Target, the HicB-like antitoxin of toxin-antitoxin system domain-containing protein from Bacteroidota (possibly one domain of it): MTITAIIEQGEDGWLVGQLKEFPAVIDQGKTVEELKQNLLAGLQFYLEVQADLTTQEYAGRTYTQESLVA

Starting binder, a 123-residue nanobody, numbered sequentially and not by an antibody scheme: QVKLEESGGGSVQAGGSLRLSCAASGHTNSRVAMGWFRQVPGKEREGVARILLSEDLAWYADSVRDRFTISQDNAKNTVYLQMNSLKLEDTAIYYCTLLQISDDSGVPFYLVWGQGTQVTVSS

The site was a helical stretch of the target from Q37 to Q56, together with a loop (A24, V25) and the adjoining strand (I26, D27). Target F45 lay in the middle, contacted by binder F37, R50, T97, L99 and L111. Binder R50 formed salt bridges with target E48 and D52, and binder W113 hydrogen-bonded to target D27.

Structures and outcomes were all computed, not measured, with edits judged by how a prediction model scored the interface. Each mutant was built from and compared with the parent, the best design up to that point.

## Mutant 1: A33S

A33S, in CDR1, was predicted to destabilize the complex severely. The alanine had rested against target V49, but with serine the model could not place the binder reliably. Adding a hydroxyl beside a nonpolar side chain may have cost more than this parent could absorb.

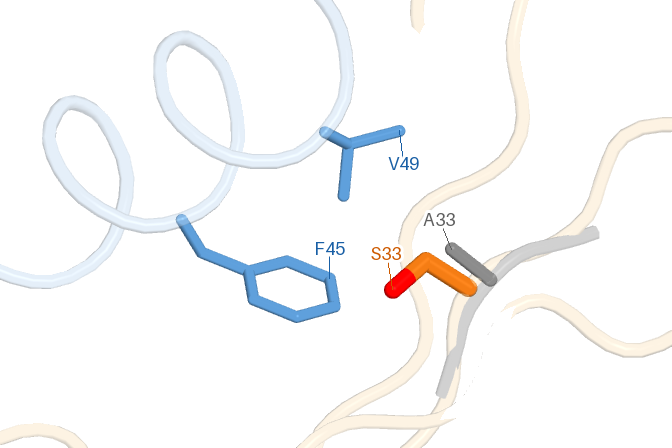
A33S laid onto the parent's pose near target F45 and V49, with the old side chain gray, the new one orange and target residues blue. The close-ups each come from a single predicted structure, whose polar contacts are dashed; the text counts only contacts that most of the models share.

## Mutant 2: A33S and L111Y

A33S paired with the CDR3 edit L111Y came out far behind in the prediction. Binder L111 had covered target V25, G42 and F45, but the mutant had no dependable pose in which to inspect the tyrosine. Since A33S alone had done similarly, this said little about L111Y.

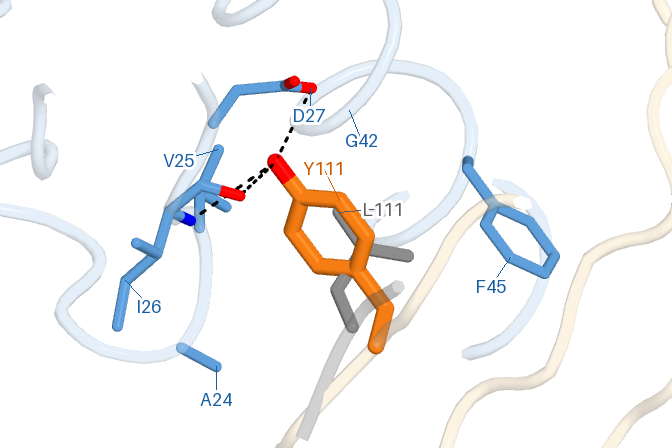
L111Y with target A24, V25, I26, D27, G42 and F45.

## Mutant 3: A33M and R50K

With A33M and, in CDR2, R50K, the nanobody was expected to be a much weaker binder. Its placement became uncertain. Lysine keeps the charge but lacks the broad guanidinium group with which binder R50 had bridged target E48 and D52, while methionine adds bulk beside target V49. Either could have been responsible.

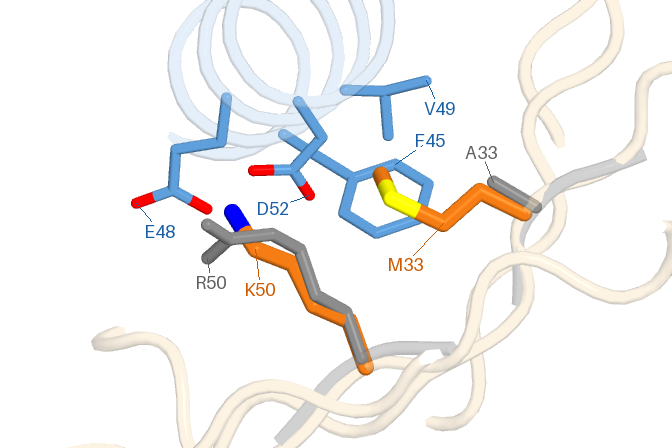
R50K and A33M laid onto the parent's pose, with target F45, E48, V49 and D52.

## Mutant 4: R31F and G35V

The CDR1 edits R31F and G35V were predicted to be very damaging. Binder R31 had only grazed target L53, and G35 target F45; the mutant yielded no trustworthy arrangement. A branched side chain may not fit where glycine had left space near F45, though G35V was not tested alone.

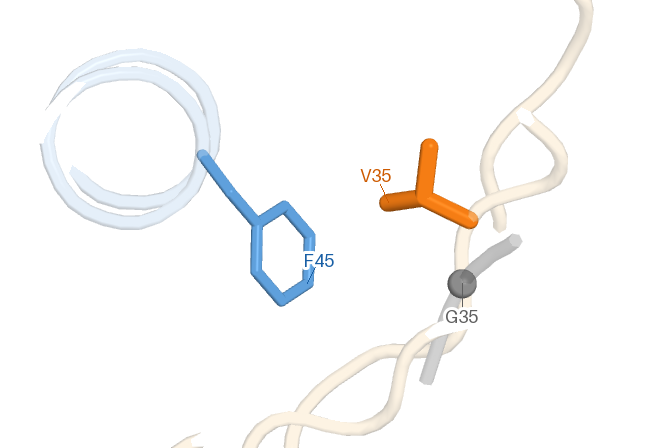
G35V beside target F45.

## Mutant 5: L99I and L111D

L99I with L111D, both in CDR3, was far inferior by the score. Both leucines had contacted target F45, with L99 also reaching target Y46 and V49, and without them the binding mode was unresolved. Aspartate would bring a negative charge onto a largely nonpolar patch near target D27, and isoleucine branches closer to the backbone than leucine. The two possible costs could not be separated.

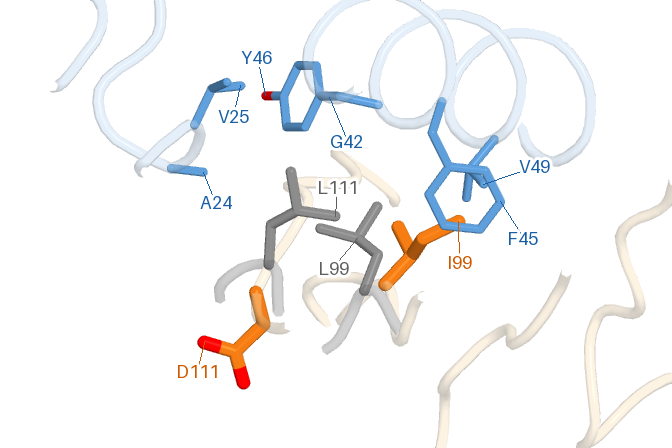
L99I and L111D laid onto the parent's pose, with target A24, V25, G42, F45, Y46 and V49.

## Mutant 6: A33M

A33M on its own fell far behind the parent in the prediction. Again no credible pose emerged, suggesting that the space against target V49 was too tight for methionine. This edit was enough to account for mutant 3, leaving the effect of R50K unknown.

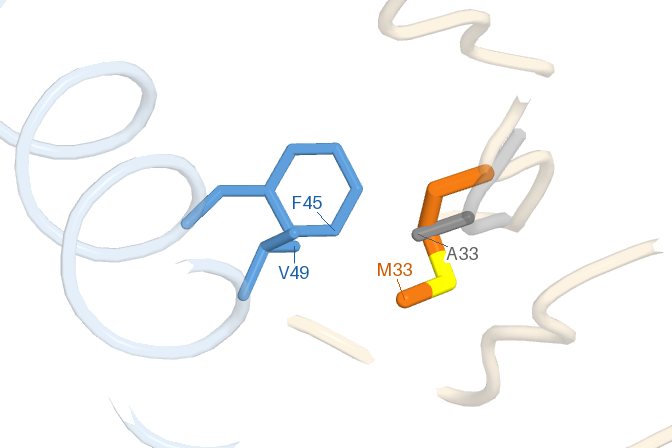
A33M near target F45 and V49.

## Mutant 7: R31I and T97I

R31I in CDR1 and T97I in CDR3 were together predicted to stabilize the complex, and this mutant became the parent. Binder I97 lay against target F45 as threonine had, but replaced the hydroxyl with hydrocarbon, plausibly a better partner for an aromatic ring. Binder I31 made no lasting target contact, and target L53 passed from binder I101 to V32. The gain could not be assigned to either edit alone.

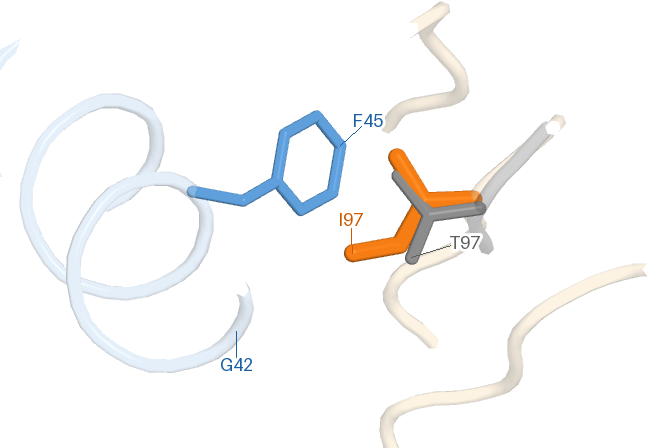
T97I with target G42 and F45.

## Mutant 8: A33L and L111P

A33L plus L111P was expected to give a far weaker binder. The parent's contacts, from binder A33 to target V49 and binder L111 to target G42, gave way to an undetermined pose. Leucine may have crowded position 33, and proline, which restricts the backbone and removes its NH, may have distorted CDR3.

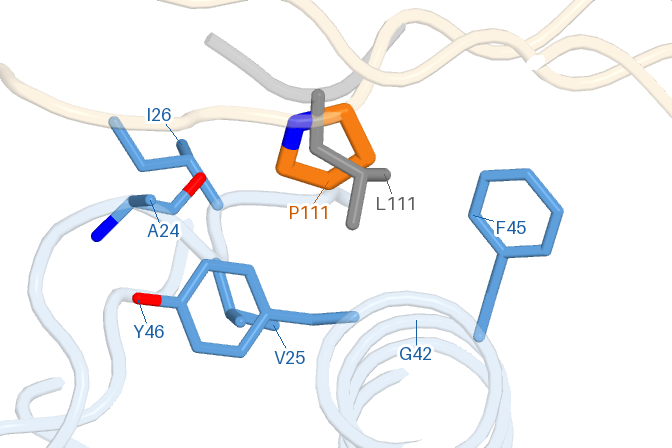
A33L's companion edit L111P laid onto the parent's pose, with target A24, V25, I26, G42, F45 and Y46.

## Mutant 9: A33S and L111Y

A33S and L111Y, now alongside I31 and I97, came out ahead in the prediction, and both were carried forward. Binder S33 kept the contact with target V49. Where leucine had leaned on target G42, Y111 also reached target V25 and D27, and hydrogen-bonded to D27 and the I26 backbone. Binder L57 loosened from target Q56, and L99 from target Y46.

The new contacts pointed to the tyrosine, whose ring can cover a nonpolar surface while its hydroxyl reaches polar groups, but neither edit was isolated here. The same pair had fared very poorly in mutant 2, so its value depended on R31I, T97I or both.

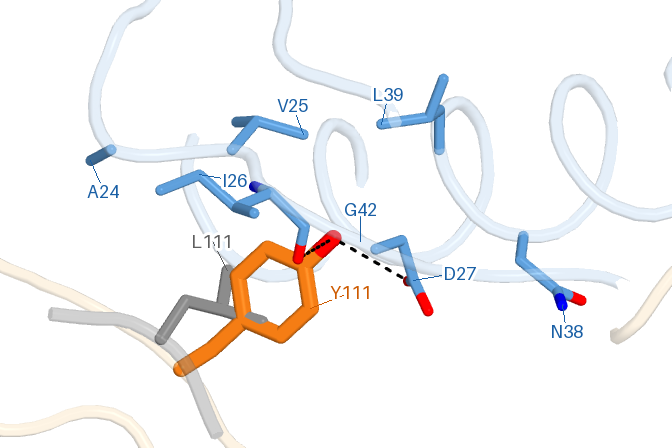
L111Y with target A24, V25, I26, D27, N38, L39 and G42.

## Mutant 10: I97M and F109M

Two CDR3 edits, I97M and F109M, were predicted to destabilize the complex greatly. Binder M97 still met target F45, and M109 still met target Y46 and Q50, so the contacts did not explain the drop. Flexible methionines may have filled these places less snugly than a branched side chain and a rigid ring.

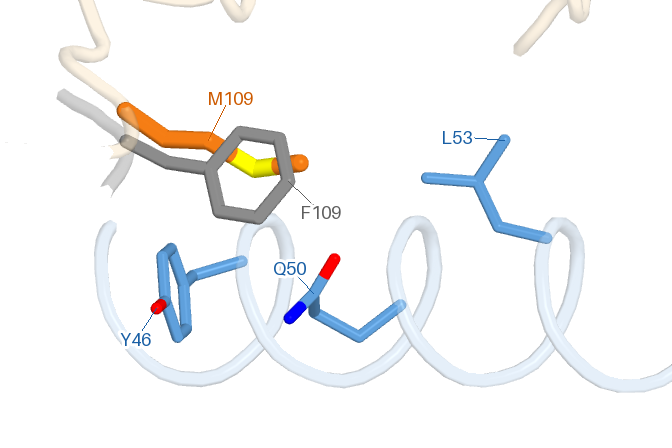
F109M with target Y46, Q50 and L53.

## Mutant 11: S33I

By the score, S33I was greatly inferior. Isoleucine kept target V49 and added target F45, which binder Y111 now reached too, but binder L52 came away from target D52 and L53. The extra bulk seemed to pry CDR2 off the helix, consistent with the poor showing of methionine and leucine at this position.

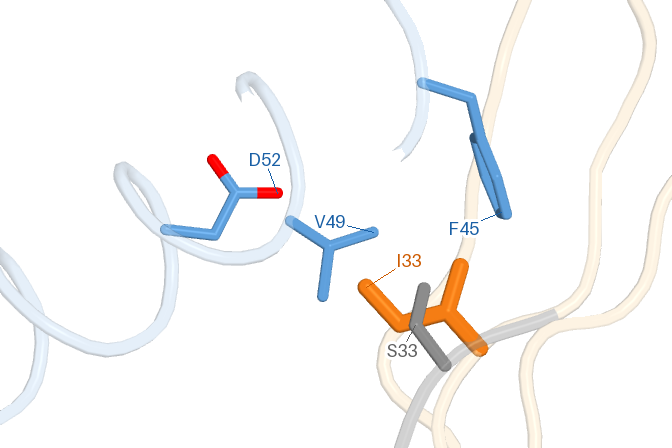
S33I with target F45, V49 and D52.

## Mutant 12: L98W and Y111Q

The CDR3 pair L98W and Y111Q was predicted to do heavy damage. Binder Q111 stayed on target V25 and G42 and hydrogen-bonded to the A24 and G42 backbone, but lost the tyrosine's bonds to target I26 and D27. Binder F109 left target Q50, while L99 regained target Y46. Binder W98, like leucine, only brushed target F45. Losing the hold on the strand was a plausible cause, though the tryptophan could have contributed.

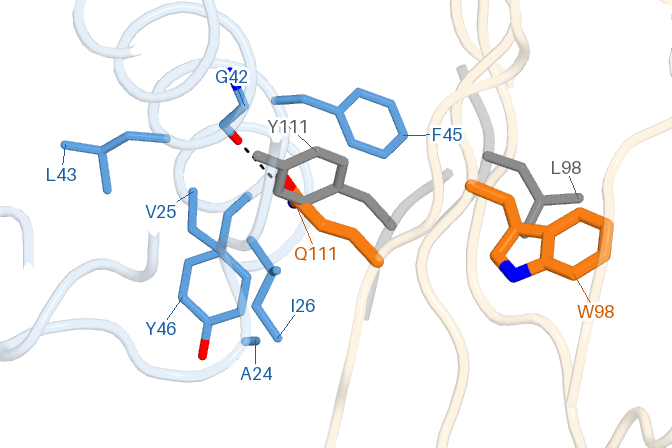
Y111Q and L98W with target A24, V25, I26, G42, F45 and Y46.

## Mutant 13: G35N and F109Y

Combining G35N with F109Y gave what was expected to be a much weaker binder. The model no longer settled on a pose. Asparagine added polar bulk near target F45, and tyrosine added a hydroxyl to the ring that had lain against target Y46 and Q50. Both replacements of binder G35 had now accompanied large losses, each with a second edit.

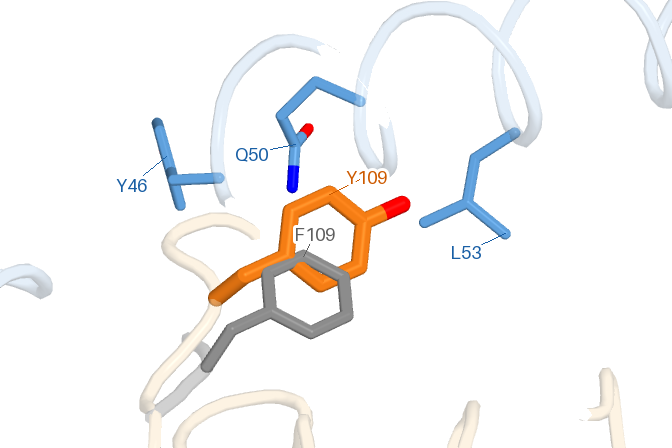
F109Y with target Y46, Q50 and L53.

## Mutant 14: M34G and R50N

M34G in CDR1 together with R50N trailed far behind in the prediction. No reliable complex was obtained. Short, neutral asparagine cannot reproduce binder R50's salt bridges to target E48 and D52. Binder M34 had scarcely met target F45, but this position usually supports a nanobody's core, so glycine could also have loosened the fold.

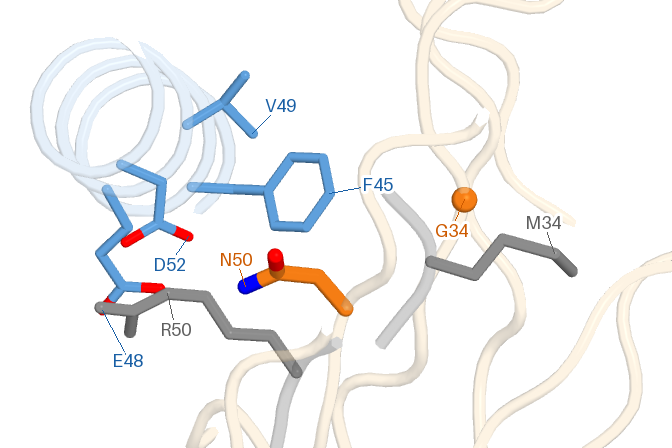
R50N and M34G with target F45, E48, V49 and D52.

## Mutant 15: Y110R

Y110R, in CDR3, was predicted to be advantageous and was kept in the new parent. Tyrosine and arginine both made only glancing contact with target A24, and no salt bridge appeared. The contacts offered no explanation; an indirect effect on the binder's loop was possible.

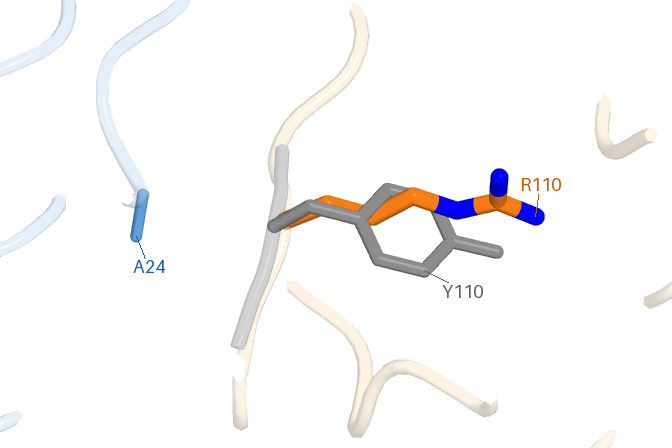
Y110R beside target A24.

## Mutant 16: L99F

The L99F mutant was inferior by the score. Phenylalanine retained target F45 and V49 and added target Y46, but binder L52 lost target D52. As with S33I, a larger side chain near V49 may have gained local contact at the expense of the fit along CDR2.

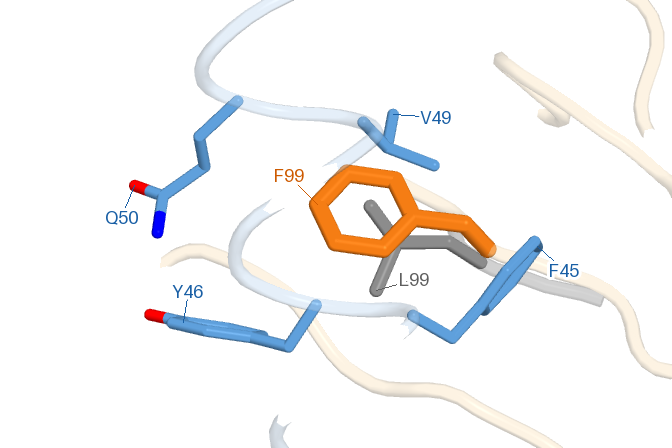
L99F with target F45, Y46, V49 and Q50.

## Mutant 17: R110M

R110M was predicted to be tolerated, with essentially no change, and the parent kept its arginine. Methionine likewise only skimmed target A24. Positive charge therefore seemed unnecessary here, and the earlier gain may have come from trading the tyrosine ring for a flexible side chain.

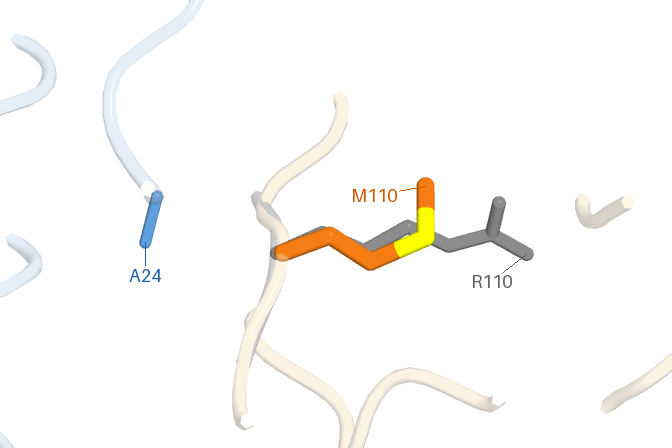
R110M beside target A24.

## Mutant 18: L98F

L98F came out behind in the prediction. Both side chains stayed at the fringe of target F45, so the contacts did not account for the loss. An aromatic ring may have disturbed the binder's own packing at the base of CDR3, which would also fit the result with L98W.

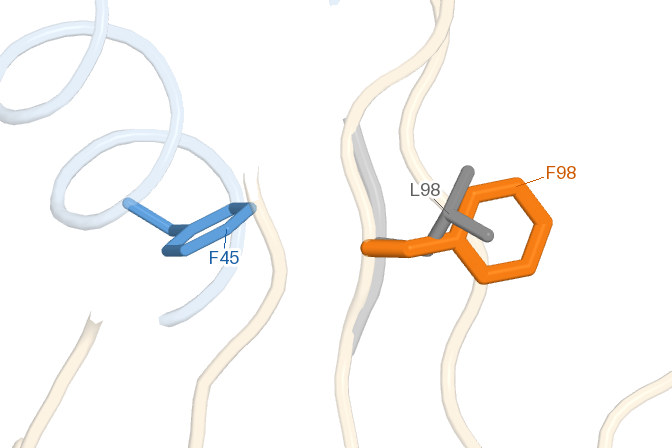
L98F near target F45.

## Mutant 19: L57I and Y111N

L57I in CDR2, with Y111N, was predicted to destabilize the complex sharply. Binder position 57 stayed marginal to target Q56. Binder N111 hydrogen-bonded to the target backbone at A24 and G42 but gave up V25, I26 and D27. Binder V107 also lost target A24, while L99 regained target Y46. As with glutamine, an amide seemed a poor substitute for tyrosine's reach to the strand, although L57I was not separately tested.

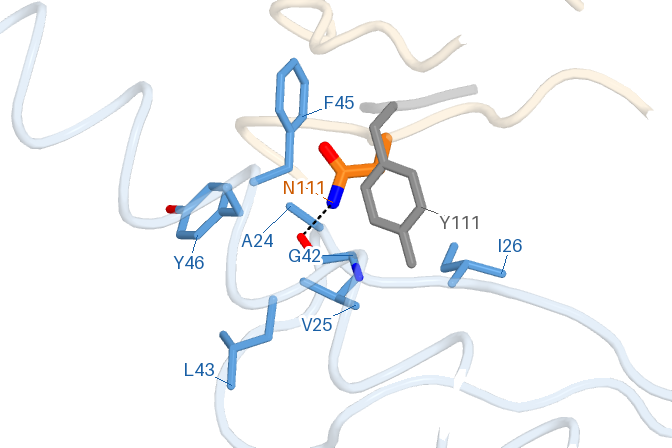
Y111N with target A24, V25, I26, G42, F45 and Y46.

## The final design and the target's preferences

The best design was mutant 15, carrying R31I, A33S, T97I, Y110R and L111Y. It was far superior to the start by the score, and its interface was predicted with confidence.

Final sequence: QVKLEESGGGSVQAGGSLRLSCAASGHTNSIVSMGWFRQVPGKEREGVARILLSEDLAWYADSVRDRFTISQDNAKNTVYLQMNSLKLEDTAIYYCILLQISDDSGVPFRYVWGQGTQVTVSS

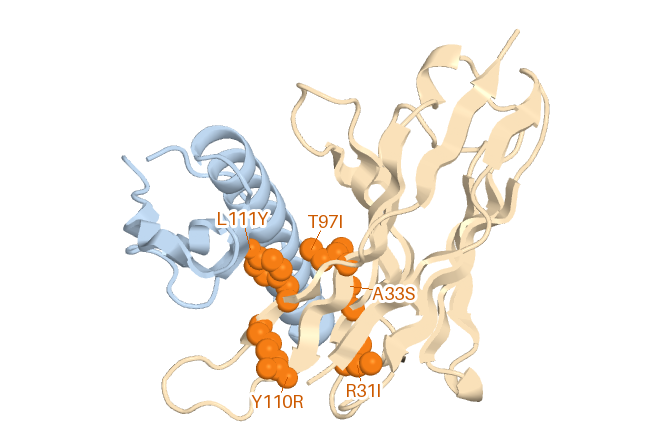
The whole final complex, with the target pale blue, the binder pale orange and side chains that differ from the start as orange spheres.

The predictions favored a close-fitting nonpolar surface around target F45 and V49, supplied by binder F37, I97 and L99, with a small residue at binder position 33. Serine served there only with other edits present. Along the helix, binder F109 covered target Y46, Q50 and L53, binder V32 and L52 also met L53, and binder R50 paired with target E48 and D52. At the strand, the favored design had a tyrosine at binder position 111, hydrogen-bonding to target D27 and the I26 backbone, with binder W113 also engaging D27. Binder position 110 did better with arginine than tyrosine, and about equally well with methionine.

Single edits argued against bulky residues at binder position 33 and against phenylalanine at 98 or 99, even where contacts were added. Paired edits suggested, less firmly, keeping binder G35, R50 and F109 and avoiding aspartate, proline or amides at 111. Overall, the predictions favored a snug fit on the helix and a polar anchor at the strand over extra bulk in the middle.